# Fitting a nanobody to a charged helical surface

A binder at this site has to cover a largely helical surface where leucines lie among acidic and basic side chains. Burying the leucines is generally favorable, but stripping water from their charged neighbors is costly unless the binder supplies polar partners. The target is a conserved domain protein from Gammaproteobacteria, and the binder is a 119-residue nanobody.

Target sequence: MIQLYQPGSATNRPRVDMPTEKLKSLLQELKSELRDAKNADEETRDLMLSLDTQLQAVLNTSSPIDPTIEDTLTELESRFAVDHPIAERCVREILDALNKMGI

Starting nanobody: EVQLVESGGGVVQPGGSLRLSCAASGSISNIDGMAWYRQAPGKQRELVALISSSGFIYSADSVKGRFTISRVNAKDTVYLQMNSLRPEDTALYYCYMLTIRRRPFVRYWGQGTLVTVSS

Predicted complex (target, then binder):
């Protein structure tokens, strides 16, 4: 079914750099969720600091990509699963975006 | 062995200001995050503020608007500007740095610098 679209909007979307732009947006949304969350534990905060560095390497093609980025995201997903459903979704979408980039 | 060295603690009256600084005693490659923690007598250690490698900052609600974490051009150096100090800010303040260079993560802690806020 190729006709499911919003009239006059979807076909003009810039496609170039879509995974990179989505990744930036998801990272900002995830940081915002942590800023609003009370008292994330110390390990969760450390994983987020690590993720921020790891994702900056993906966003900056001149830096080596840390091979443990998926492990970091998987651990964060597990920690968010109970009390932070928006953050959990952001982590899942980041994983999906990285997969589409071949990472 | 690399150690973090804090400075800038002291005794100050309520409403006063202090600036804490922290530097590594040696070279640490690829520091991903820097933070300040504090521990008041009889309480658990708590995060005061953190700053990521990309400049993302989180501060505890109790210090928002009064404390500002920053890092400057010098490698491995972090600051905490503390304004409008209150007696409840009295604590031992610890510098913290995190690197992801290896797994498990390498975490560095300072020995602490004492901040006392009293009349």
């Amino acid at each position: 079914m190729i006709q499911l679209y919003q009239p006059g909007s979807a076909t003009n979307r810039p496609r170039v750099d879509m995974p990179t732009e989505k990744l930036k947006s998801l990272l900002q949304e995830l940081k915002s969720e942590l800023r609003d969350a009370k008292n994330a534990d110390e390990e969760t905060r450390d994983l987020m600091l690590s993720l921020d560095t790891q994702l900056q390497a993906v966003l900056n093609t001149s830096s080596p990509i840390d091979p443990t980025i998926e492990d970091t995201l998987t651990e964060l997903e597990s920690r968010f699963a109970v009390d932070h459903p928006i953050a959990e979704r952001c982590v899942r979408e980041i994983l999906d975006a990285l997969n589409k980039m071949g990472i | 062995e690399v150690q973090l060295v804090e400075s800038g603690g002291g005794v100050v009256q309520p409403g006063g200001s202090l600036r804490l600084s922290c530097a590594a005693s040696g070279s640490i490659s690829n520091i991903d995050g820097m933070a300040w923690y504090r521990q008041a007598p009889g309480k658990q250690r708590e995060l005061v503020a953190l700053i990521s490698s990309s400049g993302f900052i989180y501060s505890a609600d109790s210090v928002k608007g009064r404390f500002t974490i920053s890092r400057v051009n010098a490698k491995d150096t972090v600051y905490l500007q503390m304004n409008s100090l209150r007696p409840e800010d009295t604590a031992l303040y610890y510098c913290y740095m995190l690197t992801i260079r290896r797994r498990p993560f390498v975490r560095y802690w300072g020995q602490g610098t004492l901040v006392t806020v009293s009349s």

Numbering runs sequentially along each chain, without an antibody numbering scheme. All structures and binding changes described here are computed predictions, not experimental observations.

In the starting model, the nanobody's CDR2 lies along the target's Lys31, Arg35 and Asp52, while CDR3 reaches the region around the target's Asp46. Each trial changes the current lead, initially this starting design, and is compared with it.

## Trial 1: Y96F

Y96F is predicted to impair binding severely. The nanobody's Tyr96, in CDR3, rests against the target's Asp46 and hydrogen-bonds to it, whereas the phenylalanine variant cannot be placed reliably on the target. Only the hydroxyl is removed, which suggests that the covered carboxylate needs a polar partner here.

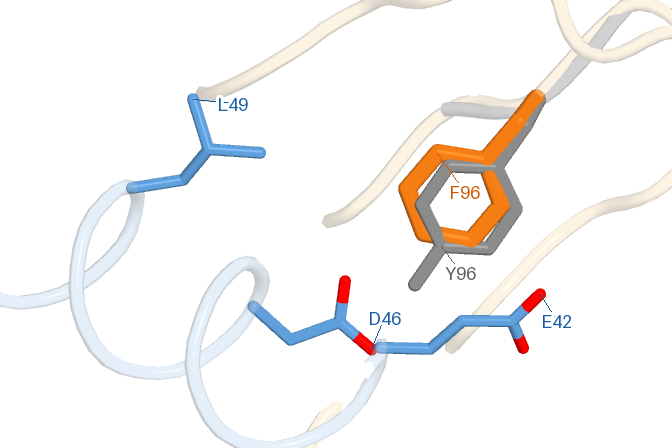
Y96F beside the target's Glu42, Asp46 and Leu49, with the old side chain gray, the new one orange and target residues blue. In every panel, a dashed line is a polar contact in that particular model; the text follows the consensus of the predictions, so the two can differ.

## Trial 2: I51Y+S52L

This CDR2 pair is expected to reduce affinity sharply. The nanobody's Ile51 only grazes the target's Leu49, while Ser52 hydrogen-bonds to the target's Asp52. The variant has no dependable modelled pose. Leucine cannot supply that hydrogen bond and tyrosine adds bulk, but their effects cannot be separated.

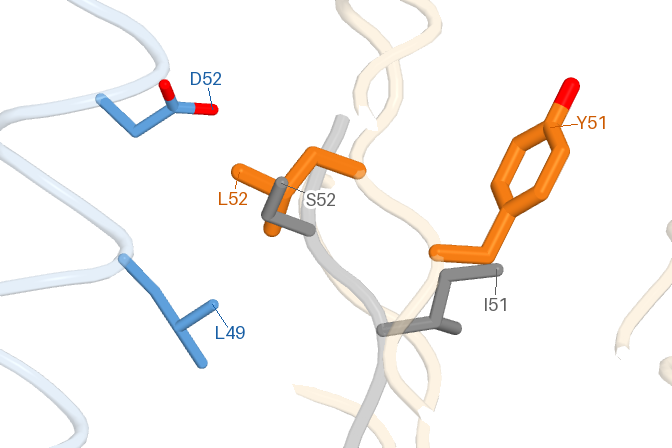
I51Y+S52L with the target's Leu49 and Asp52.

## Trial 3: S52E

A large predicted impairment of binding follows from S52E alone, and the binding geometry becomes uncertain. Glutamate replaces the hydroxyl facing the target's Asp52 with a like charge. Both leucine and glutamate are larger than serine and lack its donor, so the position probably suits a small hydrogen-bond donor.

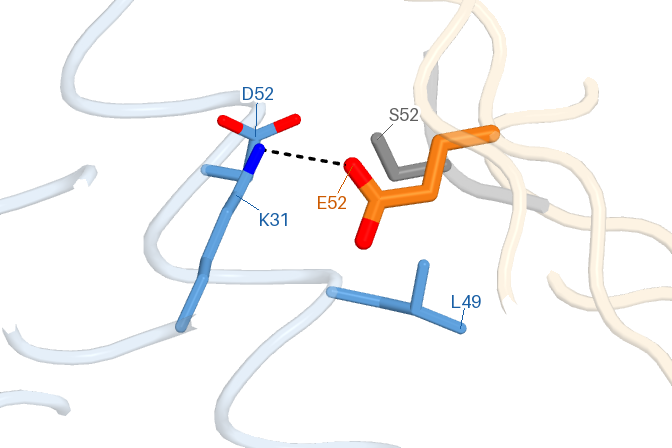
S52E with the target's Lys31, Leu49 and Asp52.

## Trial 4: Y58L

Y58L is expected to enhance affinity greatly and becomes the current lead. In CDR2, tyrosine leans on the target's Arg35, while leucine nestles among Leu34, Arg35 and Arg45. The smaller, branched side chain plausibly fits better between the target's leucine and the aliphatic stems of its arginines.

Elsewhere, the nanobody's Tyr37 gains a hydrogen bond to the target's Arg45, Phe56 reaches the target's Leu34, and Phe105 meets its Asp46. The nanobody's Ser54 loses a backbone hydrogen bond to the target's Asp52.

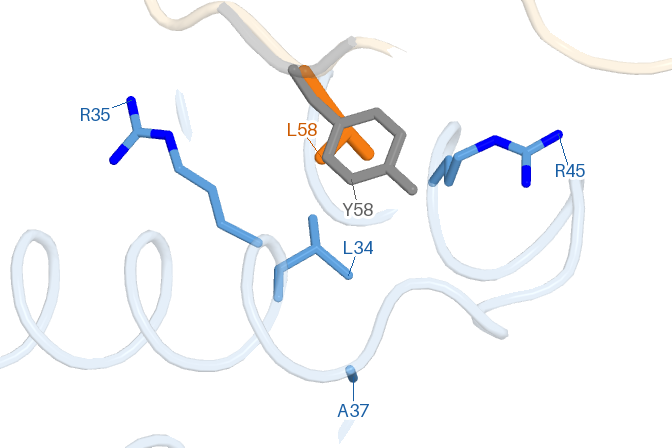
Y58L with the target's Leu34, Arg35, Ala37 and Arg45.

## Trial 5: F56L+Y96F

Together these changes are predicted to impair binding heavily, leaving no trustworthy pose. In the current lead, Phe56 of CDR2 covers the target's Lys31, Leu34 and Arg35, and Tyr96 still bonds to the target's Asp46. Y96F was already damaging alone, so this says little about leucine at 56.

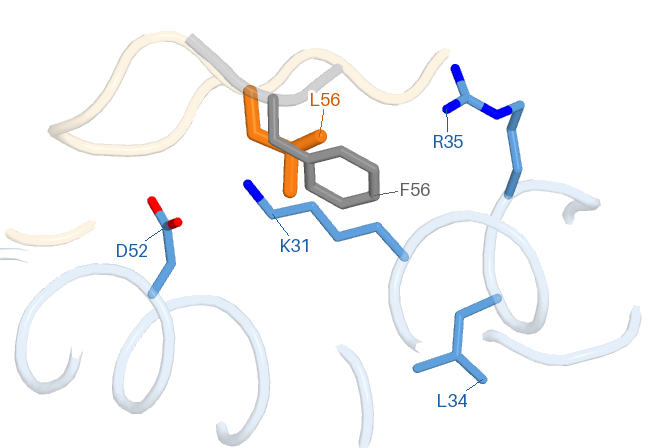
F56L with the target's Lys31, Leu34, Arg35 and Asp52.

## Trial 6: L50R+R103P

Affinity is expected to fall steeply with L50R+R103P, and the complex cannot be modelled with confidence. The nanobody's Leu50, in CDR2, lies against the target's Arg45, so arginine here could bring positive charges together. Arg103, in CDR3, only skims the target's Thr68, Asp71 and Thr72, but proline could distort the loop. Either change may be responsible.

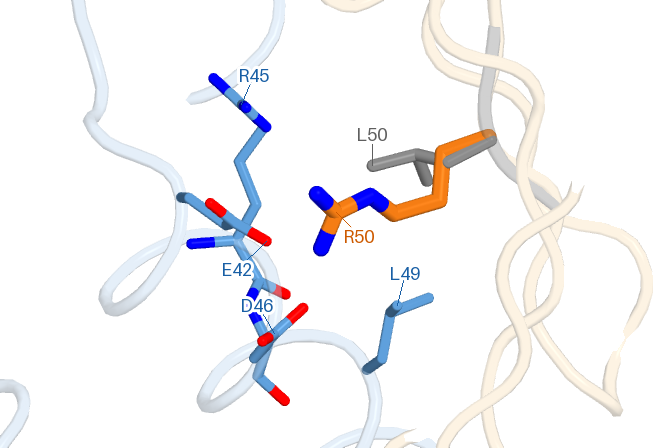
L50R, laid onto the earlier design's pose, with the target's Glu42, Arg45, Asp46 and Leu49.

## Trial 7: R107K

R107K is predicted to leave binding essentially unchanged, so the current lead stays. Arg107 of CDR3 forms salt bridges with the target's Glu43 and Asp46. Lysine keeps these and also reaches Glu42, without apparent benefit. Either cation seems to suit this acidic patch.

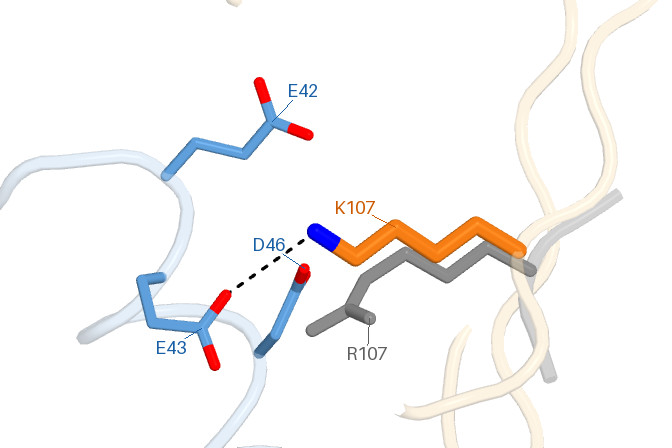
R107K with the target's Glu42, Glu43 and Asp46.

## Trial 8: F56Q+R103S

This combination is expected to reduce affinity substantially and yields no reliable placement. Glutamine removes the aromatic ring that covers the target's Lys31, Leu34 and Arg35, while serine removes a charge from the edge of the interface. Losing the ring is a plausible cause, though neither change is tested alone.

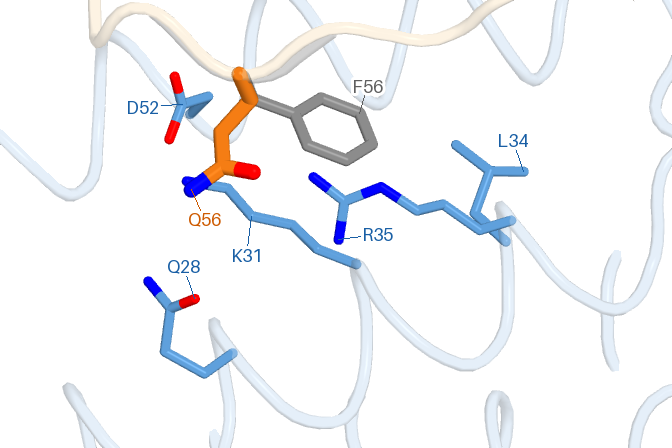
F56Q, laid onto the earlier design's pose, with the target's Gln28, Lys31, Leu34, Arg35 and Asp52.

## Trial 9: Y96L+R103F

Binding is predicted to be strongly impaired by Y96L+R103F. Leucine at 96 gives up tyrosine's hold on the target's Asp46 and makes no lasting contact. Phenylalanine at 103 settles against the target's Leu47, but the nanobody's Arg107 loses its salt bridge to the target's Glu43. The result again fits a need for the Tyr96 hydroxyl, although R103F may contribute.

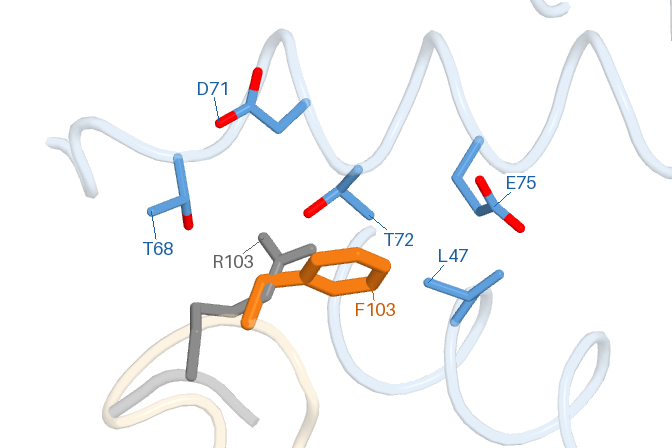
R103F with the target's Leu47, Thr68, Asp71, Thr72 and Glu75.

## Trial 10: R101K+F105L

These CDR3 changes are expected to enhance affinity, and the variant becomes the current lead. Neither arginine nor lysine at 101 engages the target consistently. Phe105 sits against the target's Asp46, Leu47 and Ser50, whereas leucine only brushes Asp46 and Ser50. The contacts do not explain the gain, and neither change can be credited separately.

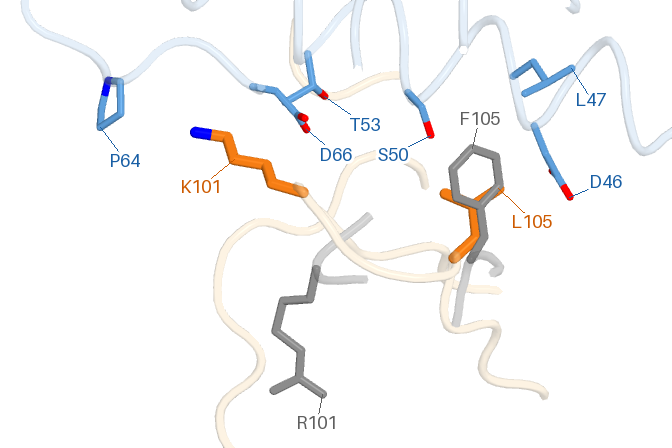
R101K+F105L with the target's Asp46, Leu47, Ser50, Thr53, Pro64 and Asp66.

## Trial 11: R107K

On this background, R107K again has little effect on predicted affinity and is not carried forward. Lysine preserves arginine's salt bridges to the target's Glu43 and Asp46, consistent with charge mattering more than shape. The nanobody's Asp61 gains contact with the target's Lys38, while its Asp32 loses a hydrogen bond to the target's Ser50.

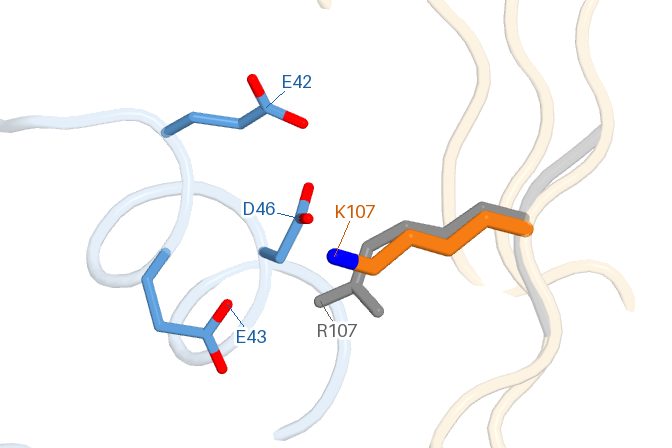
R107K with the target's Glu42, Glu43 and Asp46.

## Trial 12: G33H

G33H is predicted to impair binding drastically. The nanobody's Gly33, in CDR1, makes only glancing contact with the target's Leu49, and the histidine variant finds no convincing pose. There may be no room for a bulky side chain, or the loop may depend on glycine's backbone flexibility.

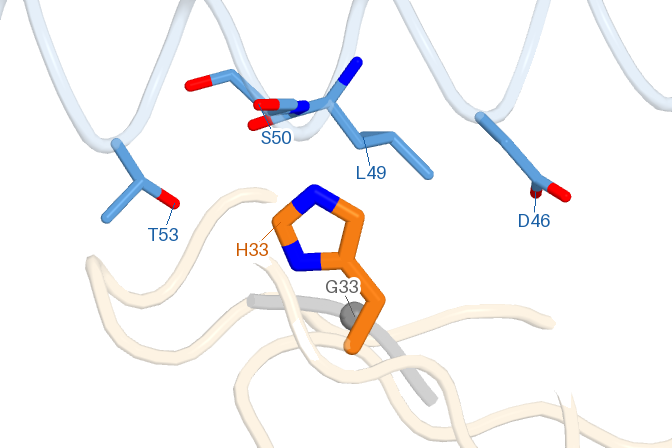
G33H with the target's Asp46, Leu49, Ser50 and Thr53.

## Trial 13: G33I+S53N

A large drop in affinity is expected for G33I+S53N, whose position on the target is also unresolved. Isoleucine, like histidine, adds bulk near the target's Leu49. Asparagine replaces the CDR2 serine that hydrogen-bonds to the target's Thr53. Crowding at 33 would fit both trials, leaving the effect of S53N unknown.

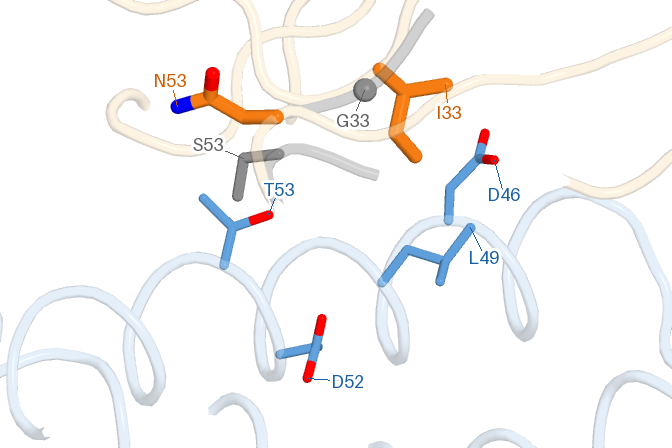
G33I+S53N with the target's Asp46, Leu49, Asp52 and Thr53.

## Trial 14: I51Y+L58K

The pair is predicted to impair binding markedly, and the nanobody adopts a different pose. Leu58's contacts with the target's Leu34, Arg35 and Arg45 give way to lysine salt bridges with Glu43 and Glu75, close to the like charge of Arg79. Tyrosine at 51 loses isoleucine's light touch on the target's Leu49. Lysine probably suits the original arginine-lined site poorly, but I51Y also appears in trial 2 and could share the blame.

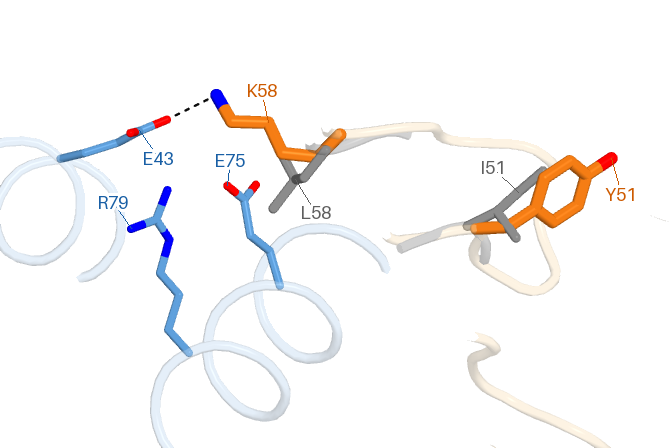
I51Y+L58K, with the old binder laid onto the new pose, and the target's Glu43, Glu75 and Arg79.

## Trial 15: R107G

R107G is expected to reduce affinity. Glycine loses the salt bridges to the target's Glu43 and Asp46, and new contact between the nanobody's Leu105 and the target's Leu47 does not make up for it. Since lysine is tolerated, the missing positive charge is the likely reason.

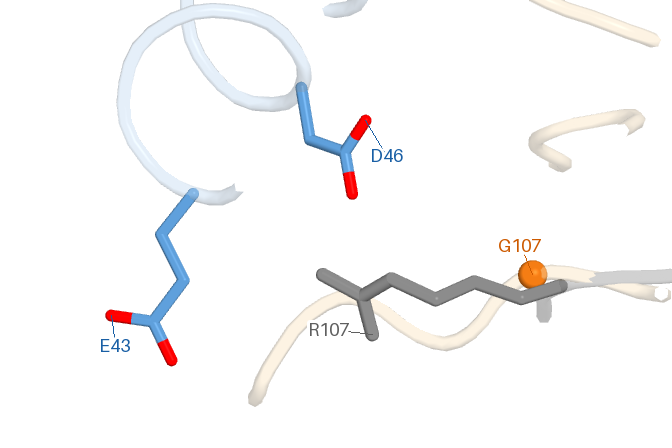
R107G with the target's Glu43 and Asp46.

## Trial 16: I100K+P104R

These CDR3 changes are predicted to improve binding and are kept. In the current lead, Ile100 only grazes the target's Asp66. Lysine forms a salt bridge with it and hydrogen-bonds to Thr68, a good chemical match for this polar loop. Neither proline nor arginine at 104 holds a contact, and the nanobody's Asp32 loses its hydrogen bond to the target's Ser50. Lys100 offers the visible explanation, but P104R could contribute through loop shape or overall charge.

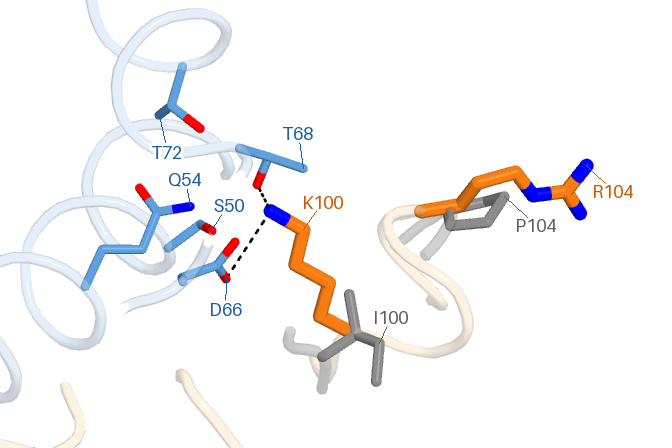
I100K+P104R with the target's Ser50, Gln54, Asp66, Thr68 and Thr72.

## The resulting design

The best design overall carries Y58L+I100K+R101K+P104R+F105L. It is expected to have much higher affinity than the start, and its interface is modelled with confidence.

Final nanobody: EVQLVESGGGVVQPGGSLRLSCAASGSISNIDGMAWYRQAPGKQRELVALISSSGFILSADSVKGRFTISRVNAKDTVYLQMNSLRPEDTALYYCYMLTKKRRRLVRYWGQGTLVTVSS

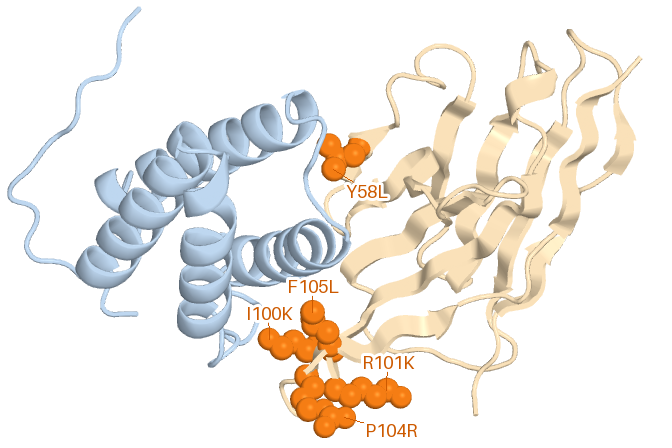
The whole final complex, with the target pale blue, the nanobody pale orange and side chains that differ from the start as orange spheres.

## What this target wants from a binder

The predictions favor polar partners for the target's acidic residues. On the nanobody, that means tyrosine at 96 for Asp46, serine at 52 for Asp52, and arginine or lysine at 107 for Glu43 and Asp46. Lysine at 100 suits the target's Asp66 and Thr68, although it is only tested alongside P104R.

Around the target's Leu34, Arg35 and Arg45, the predictions favor nonpolar packing, most clearly leucine over tyrosine at nanobody position 58. The nanobody's Phe56 and Leu50 also cover this patch and look worth keeping, though the evidence comes from paired changes.

They disfavor bulk at nanobody position 33, an acid at 52, and loss of the hydroxyl at 96 or the charge at 107. With less certainty, they also argue against tyrosine at 51 and positive charges at 50 or 58, which face the target's arginines.